# A minibinder against CcmG

The target was cytochrome c biogenesis protein CcmG from Candidatus Symbiobacter mobilis, or possibly one domain of it.

Target sequence: MTATAWQSAGQSAAVWRSEDMLGKVWVLHAWASWCAACRQDHDWLMWTLHRESDRPTGLSIIGLDYKDPQGALWLQRAGNPYDVVVTDPTGAMGLQWGLTALPETFVIDASGTIRHHQSGPLTQEIWQNTLLPLIHTLMHSRTGAFTQ

Starting binder: MRPYTEADLEALLASSEPGPRYLELDIDGRPVLVQGDYDPAAGLLVKKIYARPPGSDEPRRTPFPFQVRSAADFREMKARIAEALAASQ

Computed backbone of the complex, before any changes:
Amino acid sequence: MTATAWQSAGQSAAVWRSEDMLGKVWVLHAWASWCAACRQDHDWLMWTLHRESDRPTGLSIIGLDYKDPQGALWLQRAGNPYDVVVTDPTGAMGLQWGLTALPETFVIDASGTIRHHQSGPLTQEIWQNTLLPLIHTLMHSRTGAFTQ
Amino acid sequence: MRPYTEADLEALLASSEPGPRYLELDIDGRPVLVQGDYDPAAGLLVKKIYARPPGSDEPRRTPFPFQVRSAADFREMKARIAEALAASQ
């Protein structure tokens, strides 16, 4: 999957490819600035993803900005919780990922396989009880042969 | 990440790179996330803070306009945040 992306510091990368994430466990959070339900988890995302005590070291969080020409401006004003924001102006990437509503969250393993699909705004409970245990398991398996 | 120190602040204020900044502070044992924009000419222009109210899992965002150009400003900002958190009890 290939798309136009930009990083959390406001710098743009000309092209982002999902193939570049192979070898890493990562999270895709699909959102849009026009989506009221997406705004419900934004403060939680800011709090959680900018504080290392609440985020596994080395986990990448990618925002898929779905059919949203105002998304970059909105994040500039509201704050950007993502490491990279990928634009999906036509919605074609959302369709390929099986996006049915916003927001949705996908956990992807190092092989590029979707291991979890979470509908609705993220909460502390979903993060702590559903996503983090899976993410830790997947990240440990990725490093297993040399773990002391 | 550990709470921001005055040394971390001095390094930030010496930077020539403008852009968003996100700082974790420890205010009387409570974590606070500060969101601002850095401009080498103006310093750190704080916009908002995030903190959990006591007994809540949900962070609350509060507008907090404040300009930090020095260690003294940083200490004043922390004192004002502490006052704001105490008043919200």

All structures and binding changes described here were computed, and none was observed experimentally.

## The first strand and the loop after the third

With Y22I/E24R/R52Y/P59W on the binder, predicted binding fell far below that of the parent, the best design so far. In the parent, Tyr22 lay against target Met46 and His50, Glu24 formed a salt bridge with target Arg51, and Arg52 and Pro59 rested on target Trp47. The variant could not be placed reliably, so no single change could be blamed.

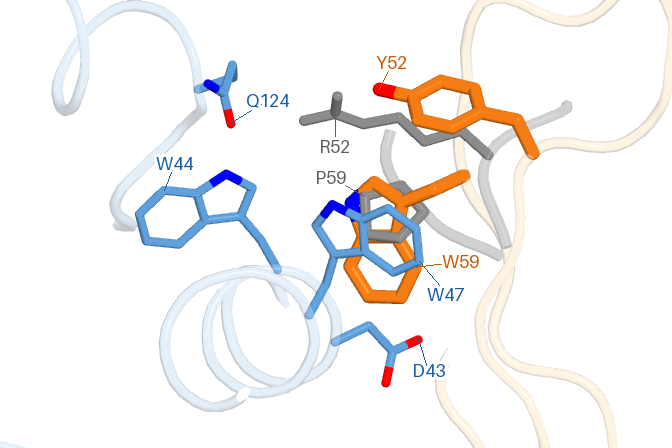
P59W and R52Y overlaid on the parent's pose near target Trp44, Trp47 and Gln124, with old side chains gray, new ones orange and target residues blue. These views use one predicted model apiece and draw its polar contacts as dashes; the text counts only contacts that most of the models share.

For E24K/K48R/R52N, the prediction was a large loss of affinity. Binder Lys48 had hydrogen-bonded to the backbone of target Arg77 and Ala78, and binder Arg52 to target Gln124. No dependable complex emerged, but this second positive charge at binder position 24 might, like the first, have repelled target Arg51.

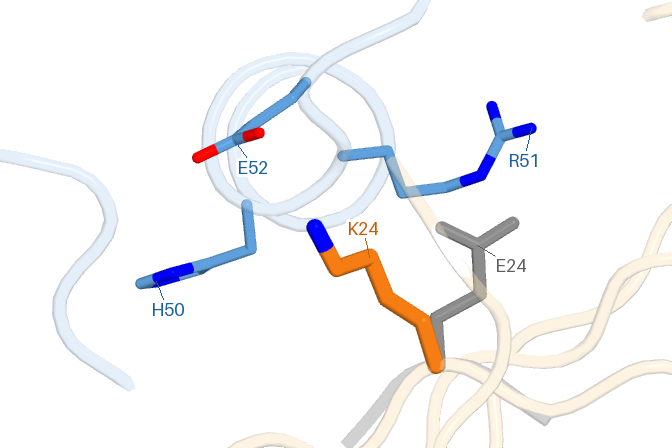
E24K overlaid on the parent's pose near target His50, Arg51 and Glu52.

## The second and third strands

V32N/L33M/K47I moved predicted binding sharply downward. Binder Val32 had only grazed target Trp47, whereas Leu33 sat against both that ring and target His50. Isoleucine lacked the amine with which binder Lys47 could donate a hydrogen bond to the backbone of target Gln76, although the uncertain pose left the cause open.

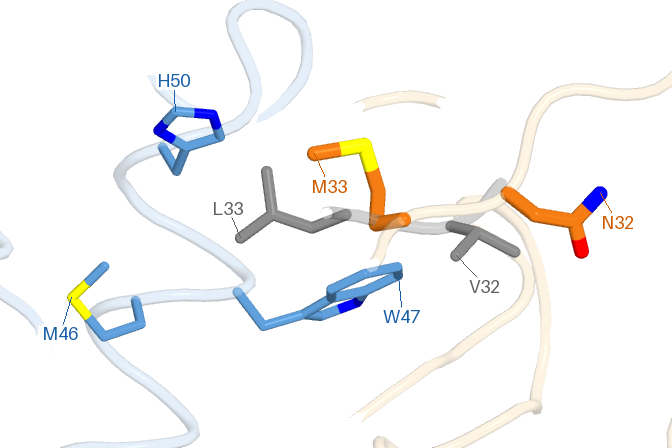
L33M and V32N with target Met46, Trp47 and His50.

L33F/K48T/G55D/E83R was likely to be highly detrimental to binding, and its placement was unresolved. Binder Gly55 and Glu83 had made no lasting contact. Phenylalanine may have fitted poorly where binder Leu33 met the target's rings, and threonine was probably too short for the backbone bonds of binder Lys48.

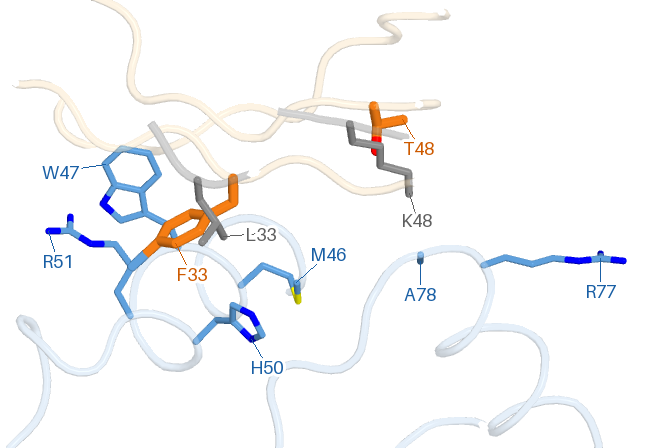
L33F and K48T with target Trp47, His50, Arg77 and Ala78.

With M1N/P31W/K47L/A51V, modelled binding was far down on the parent. Binder Met1 had touched target Glu52, Pro31 had lain against target Trp47 and Arg51, and Ala51 had brushed target Trp47. Crowding by the new tryptophan and loss of the binder's Lys47 bond were plausible causes, with no trustworthy structure to distinguish them.

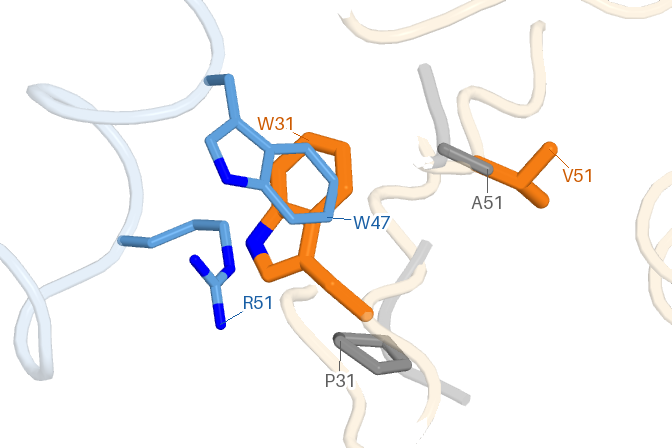
P31W and A51V overlaid on the parent's pose near target Trp47 and Arg51.

The predicted outcome of P31I/Q35G/R61E was a severe loss of affinity, without a settled binding mode. Binder Arg61 had formed a salt bridge with target Asp43, which glutamate would be expected to repel. The variant also enlarged binder position 31 and removed Gln35, which had lightly touched target Met46 and Arg77 to Gly79.

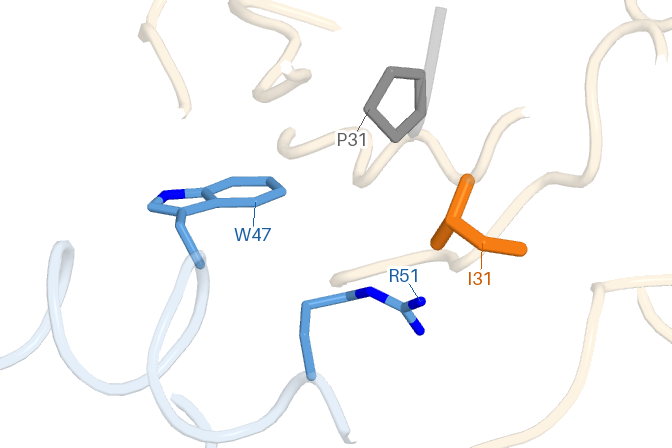
P31I with target Trp47 and Arg51.

## The tyrosines and surrounding polar contacts

For Y22F/K48Q/D57E, the direction of predicted binding was plainly downward. Binder Phe22 still met target Met46 and His50 but, lacking a hydroxyl, lost the hydrogen bond to the backbone of target Asn80. Binder Gln48 kept the bond to target Ala78 but lost that to Arg77, while binder Glu57 stayed against target Gln124. New contacts from binder Glu58 to target Thr123 and Gln124 apparently did not compensate.

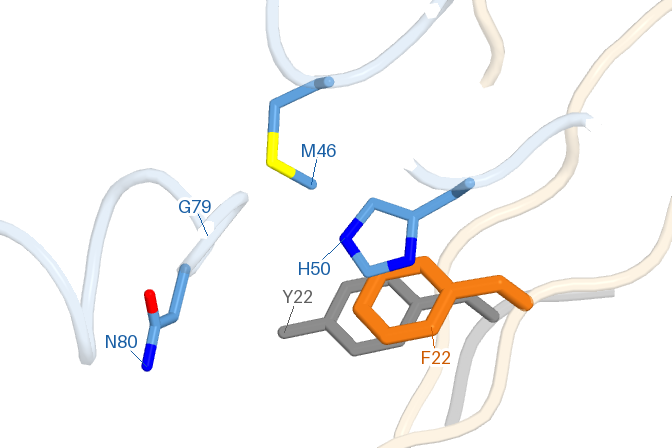
Y22F with target Met46, His50, Gly79 and Asn80.

Y22E/P31A/Y50R was expected to be very damaging to binding. Binder Tyr50 had covered target Asp43, Met46 and Trp47, and the variant replaced both it and Tyr22 with charged residues while trimming Pro31. No credible pose remained, perhaps because charged groups suited this largely nonpolar surface poorly.

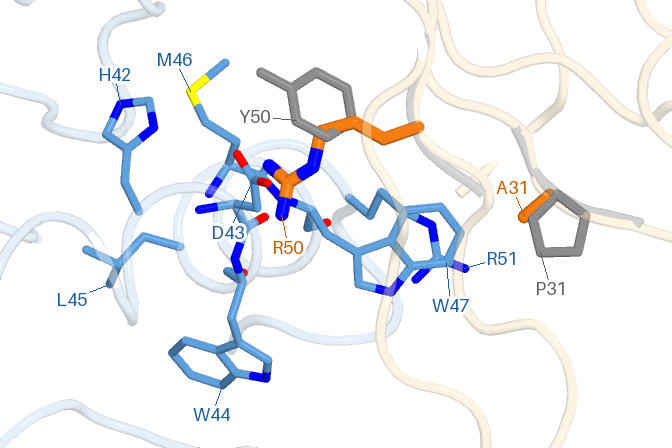
Y50R and P31A overlaid on the parent's pose near target Asp43, Met46, Trp47 and Arg51.

With E24D/D57R/P59Q/R61Y, computed binding dropped steeply and the binder's position became uncertain. The changes shortened the acid facing target Arg51, reversed the charge beside target Gln124 and removed the positive partner of target Asp43. They also put a polar side chain where binder Pro59 had rested on target Trp44 and Trp47.

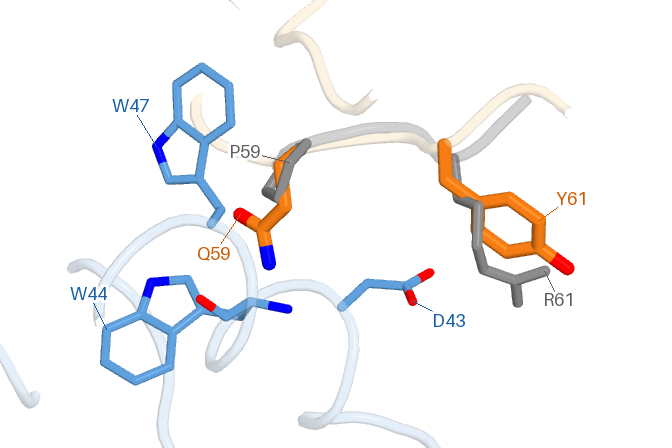
P59Q and R61Y with target Asp43, Trp44 and Trp47.

P31T/K47R/R52H gave a large predicted loss of affinity. Binder Pro31 and Arg52 had both contacted target Trp47, and Lys47 the backbone of target Gln76. Arginine preserved the lysine's charge, but without a reliable complex the effect of each change remained unknown.

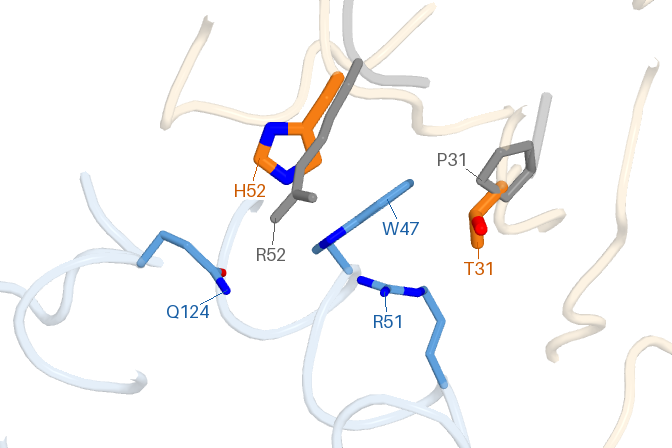
P31T and R52H with target Trp47, Arg51 and Gln124.

E24Q/Y50H/D57T/P59A sent predicted binding far downward, again with no firm placement. Glutamine could not retain the salt bridge from binder Glu24 to target Arg51, and threonine replaced the aspartate beside target Gln124. The smaller residues at binder positions 50 and 59 probably offered less surface to the target's tryptophans.

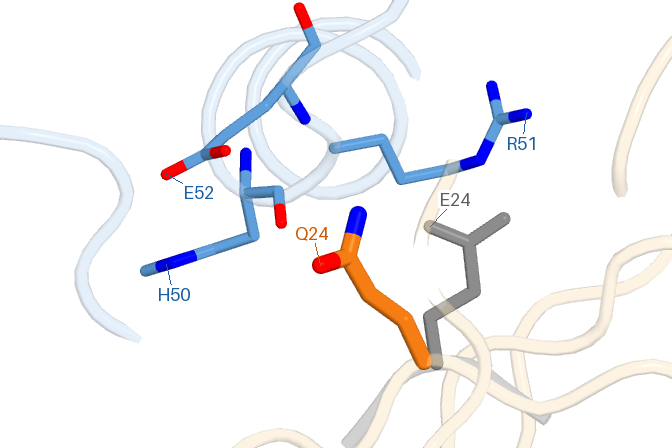
E24Q overlaid on the parent's pose near target His50, Arg51 and Glu52.

## Positions facing target Trp47

I27V/P31A/R52L was likely to be clearly beneficial for binding, and it became the parent. Binder Ala31 kept the contact with target Trp47 but lost that with Arg51, while binder Leu52 stayed on the same ring and gave up the hydrogen bond to target Gln124. Binder position 27 made no persistent contact in either form. Nonpolar leucine may have suited the indole better than arginine, although no change was isolated. P31A had also appeared in a much weaker prediction, so its companions evidently mattered.

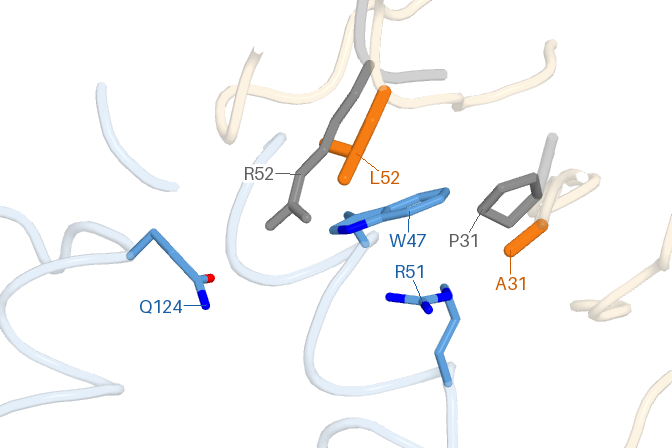
P31A and R52L with target Trp47, Arg51 and Gln124.

With V27I/L52R/A84L, predicted binding was far lower than in the new parent. Binder Arg52 touched target Trp47 and recovered its hydrogen bond to target Gln124, while binder positions 27 and 84 stayed off the interface. The contacts did not explain the fall. It was consistent with a preference for Leu52, but the other changes could have acted through the binder's fold.

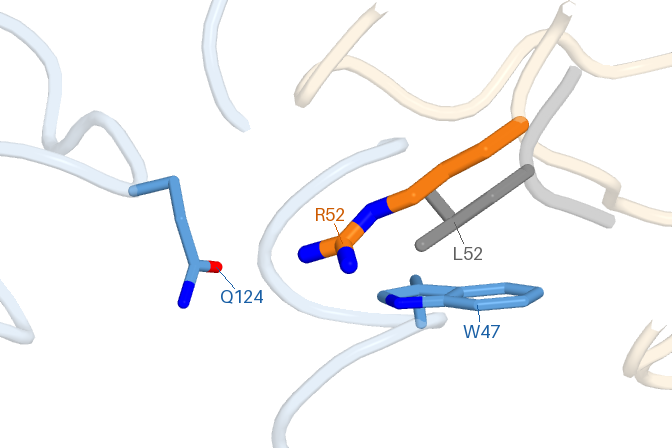
L52R with target Trp47 and Gln124.

For Y38H/K48S/Y50W/Q89D, the prediction was a clear gain of affinity, and all these changes were carried forward. Binder Trp50 retained the tyrosine's contacts with target Asp43, Met46 and Trp47 and added a hydrogen bond to Asp43. Binder Ser48 no longer reached the backbone of target Arg77, but binder Gln35 now bonded to it. Binder Arg61 lost its salt bridge with target Asp43, and positions 38 and 89 remained out of contact. The indole, with its broad face and hydrogen-bond donor, was a plausible source of the gain, though it was not tested alone.

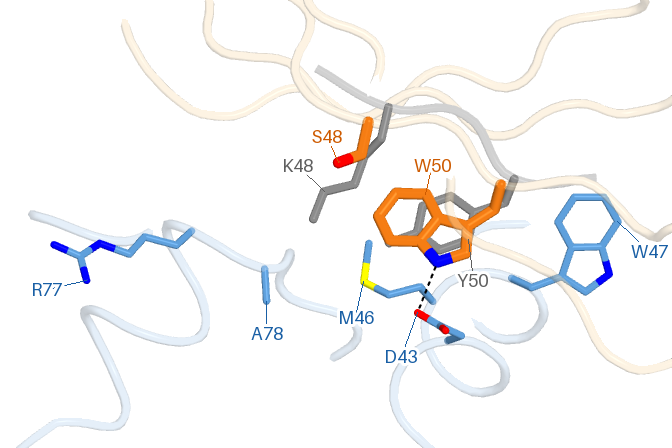
Y50W and K48S with target Asp43, Met46, Trp47 and Arg77.

## The amino terminus and the sheet

Under Y22T/E24T/A51F/P59I, modelled binding turned steeply downward. Binder Thr22 touched only target His50, losing Met46, Gly79 and Asn80, and binder Thr24 exchanged the salt bridge with target Arg51 for a bond to the backbone of target His50. Binder Phe51 still only skimmed target Trp47, and binder Ile59 kept the proline's partners. Binder Met1 gained a backbone bond to target His50, but Gln35 lost its bond to target Arg77 and Trp50 its contact with target Trp47. The smaller first-strand side chains may have let the sheet shift.

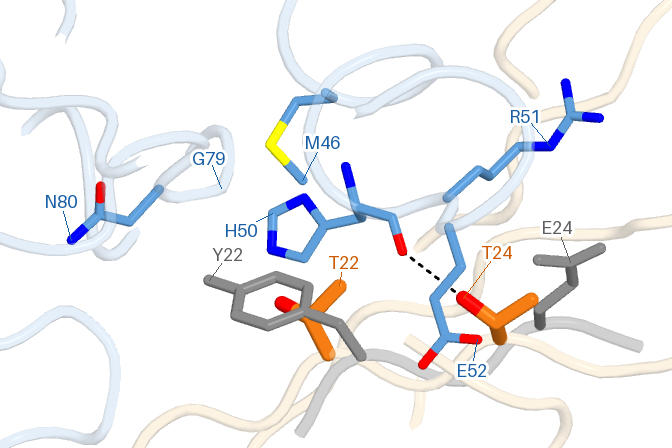
Y22T and E24T with target Met46, His50, Arg51 and Asn80.

M1G/S48K/E83A was likely to be neutral for binding, and the parent was retained. Binder Gly1 bonded through its backbone to target Glu52, which methionine had hardly touched, while binder position 83 stayed clear of the target. Binder Lys48 regained the bond to target Arg77 as Gln35 lost it. The salt bridge from binder Arg61 to target Asp43 returned, and binder Pro59 also met that aspartate, without net predicted benefit.

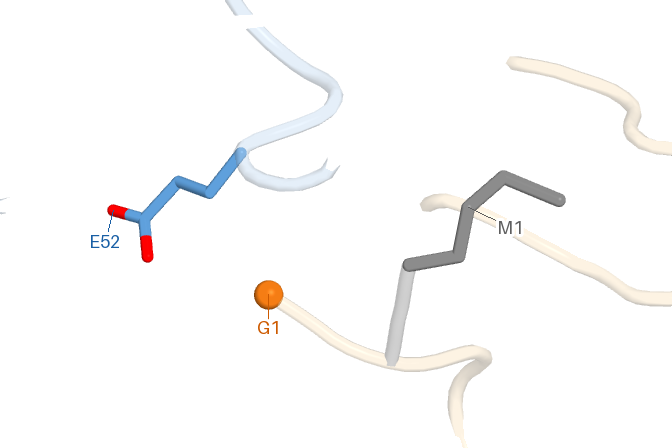
M1G near target Glu52, with the parent overlaid on the variant's pose.

With M1G/S48K/A84H, predicted binding was essentially flat, and the parent again stood. Binder Gly1 only brushed target Glu52, and binder His84 had no stable contact. Binder Lys48 again bonded to target Arg77, this time without displacing Gln35, and binder Pro59 and Arg61 met target Asp43. These extra contacts therefore appeared dispensable once Trp50 was in the binder.

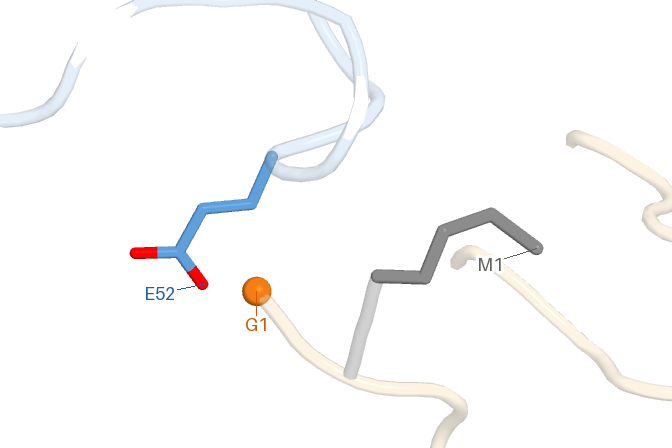
M1G beside target Glu52, with the parent superimposed on the variant's pose.

The predicted outcome of A31F/L33W/P59Q was a large loss of affinity. Binder Ala31, Leu33 and Pro59 had all lain against target Trp47. The variant could not be positioned with any certainty, possibly because the new rings crowded that indole or because glutamine covered it poorly.

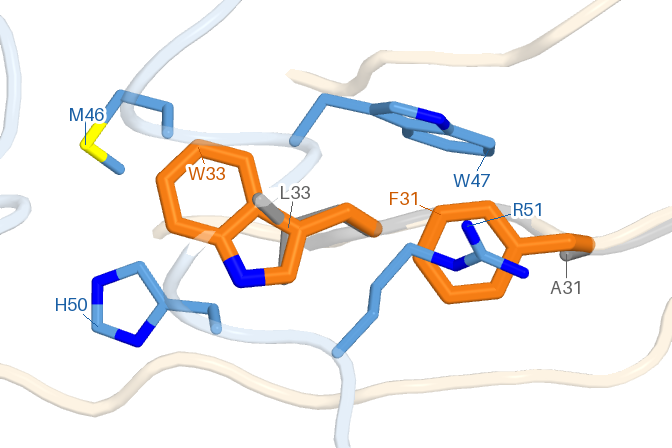
L33W and A31F overlaid on the parent's pose near target Met46, Trp47, His50 and Arg51.

## The interface as a whole

The best design carried I27V/P31A/Y38H/K48S/Y50W/R52L/Q89D. Its predicted binding was far stronger than that of the starting binder, and its interface was modelled with confidence.

Final binder: MRPYTEADLEALLASSEPGPRYLELDVDGRAVLVQGDHDPAAGLLVKSIWALPPGSDEPRRTPFPFQVRSAADFREMKARIAEALAASD

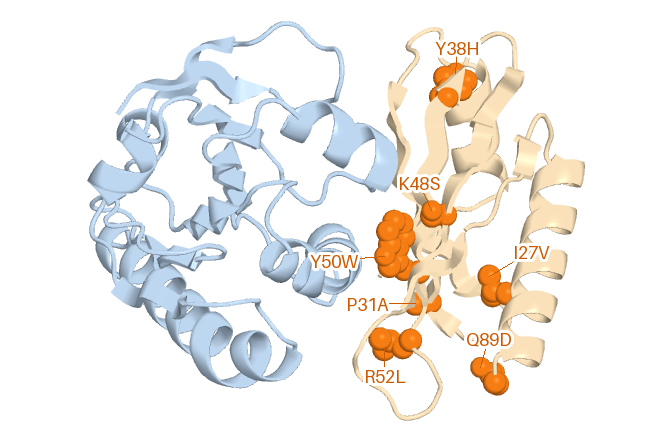
The final complex, with the target pale blue, the binder pale orange and side chains differing from the start as orange spheres.

The predictions favored a close, nonpolar enclosure of target Trp47, formed by binder Ala31, Leu33, Leu52 and Pro59. They favored tryptophan at binder position 50, covering target Met46 and Trp47 while bonding to Asp43, and tyrosine at position 22, whose ring met target Met46 and His50 and whose hydroxyl could reach the Asn80 backbone.

Around this core, the preferred design paired binder Glu24 with target Arg51 and binder Arg2 with target Glu52. Binder Gln35 and Lys47 bonded to the target backbone at Arg77 and Gln76, and binder Asp57 lay against target Gln124. The binder's Lys48 and Arg61 contacts appeared optional in this setting.

The predictions disfavored variants with bulkier residues at binder positions 31 and 33, small or charged replacements for the aromatics at 22 and 50, or substitutions of Glu24, Lys47 or Pro59. Because changes always came in groups, these preferences remained inferences about individual positions.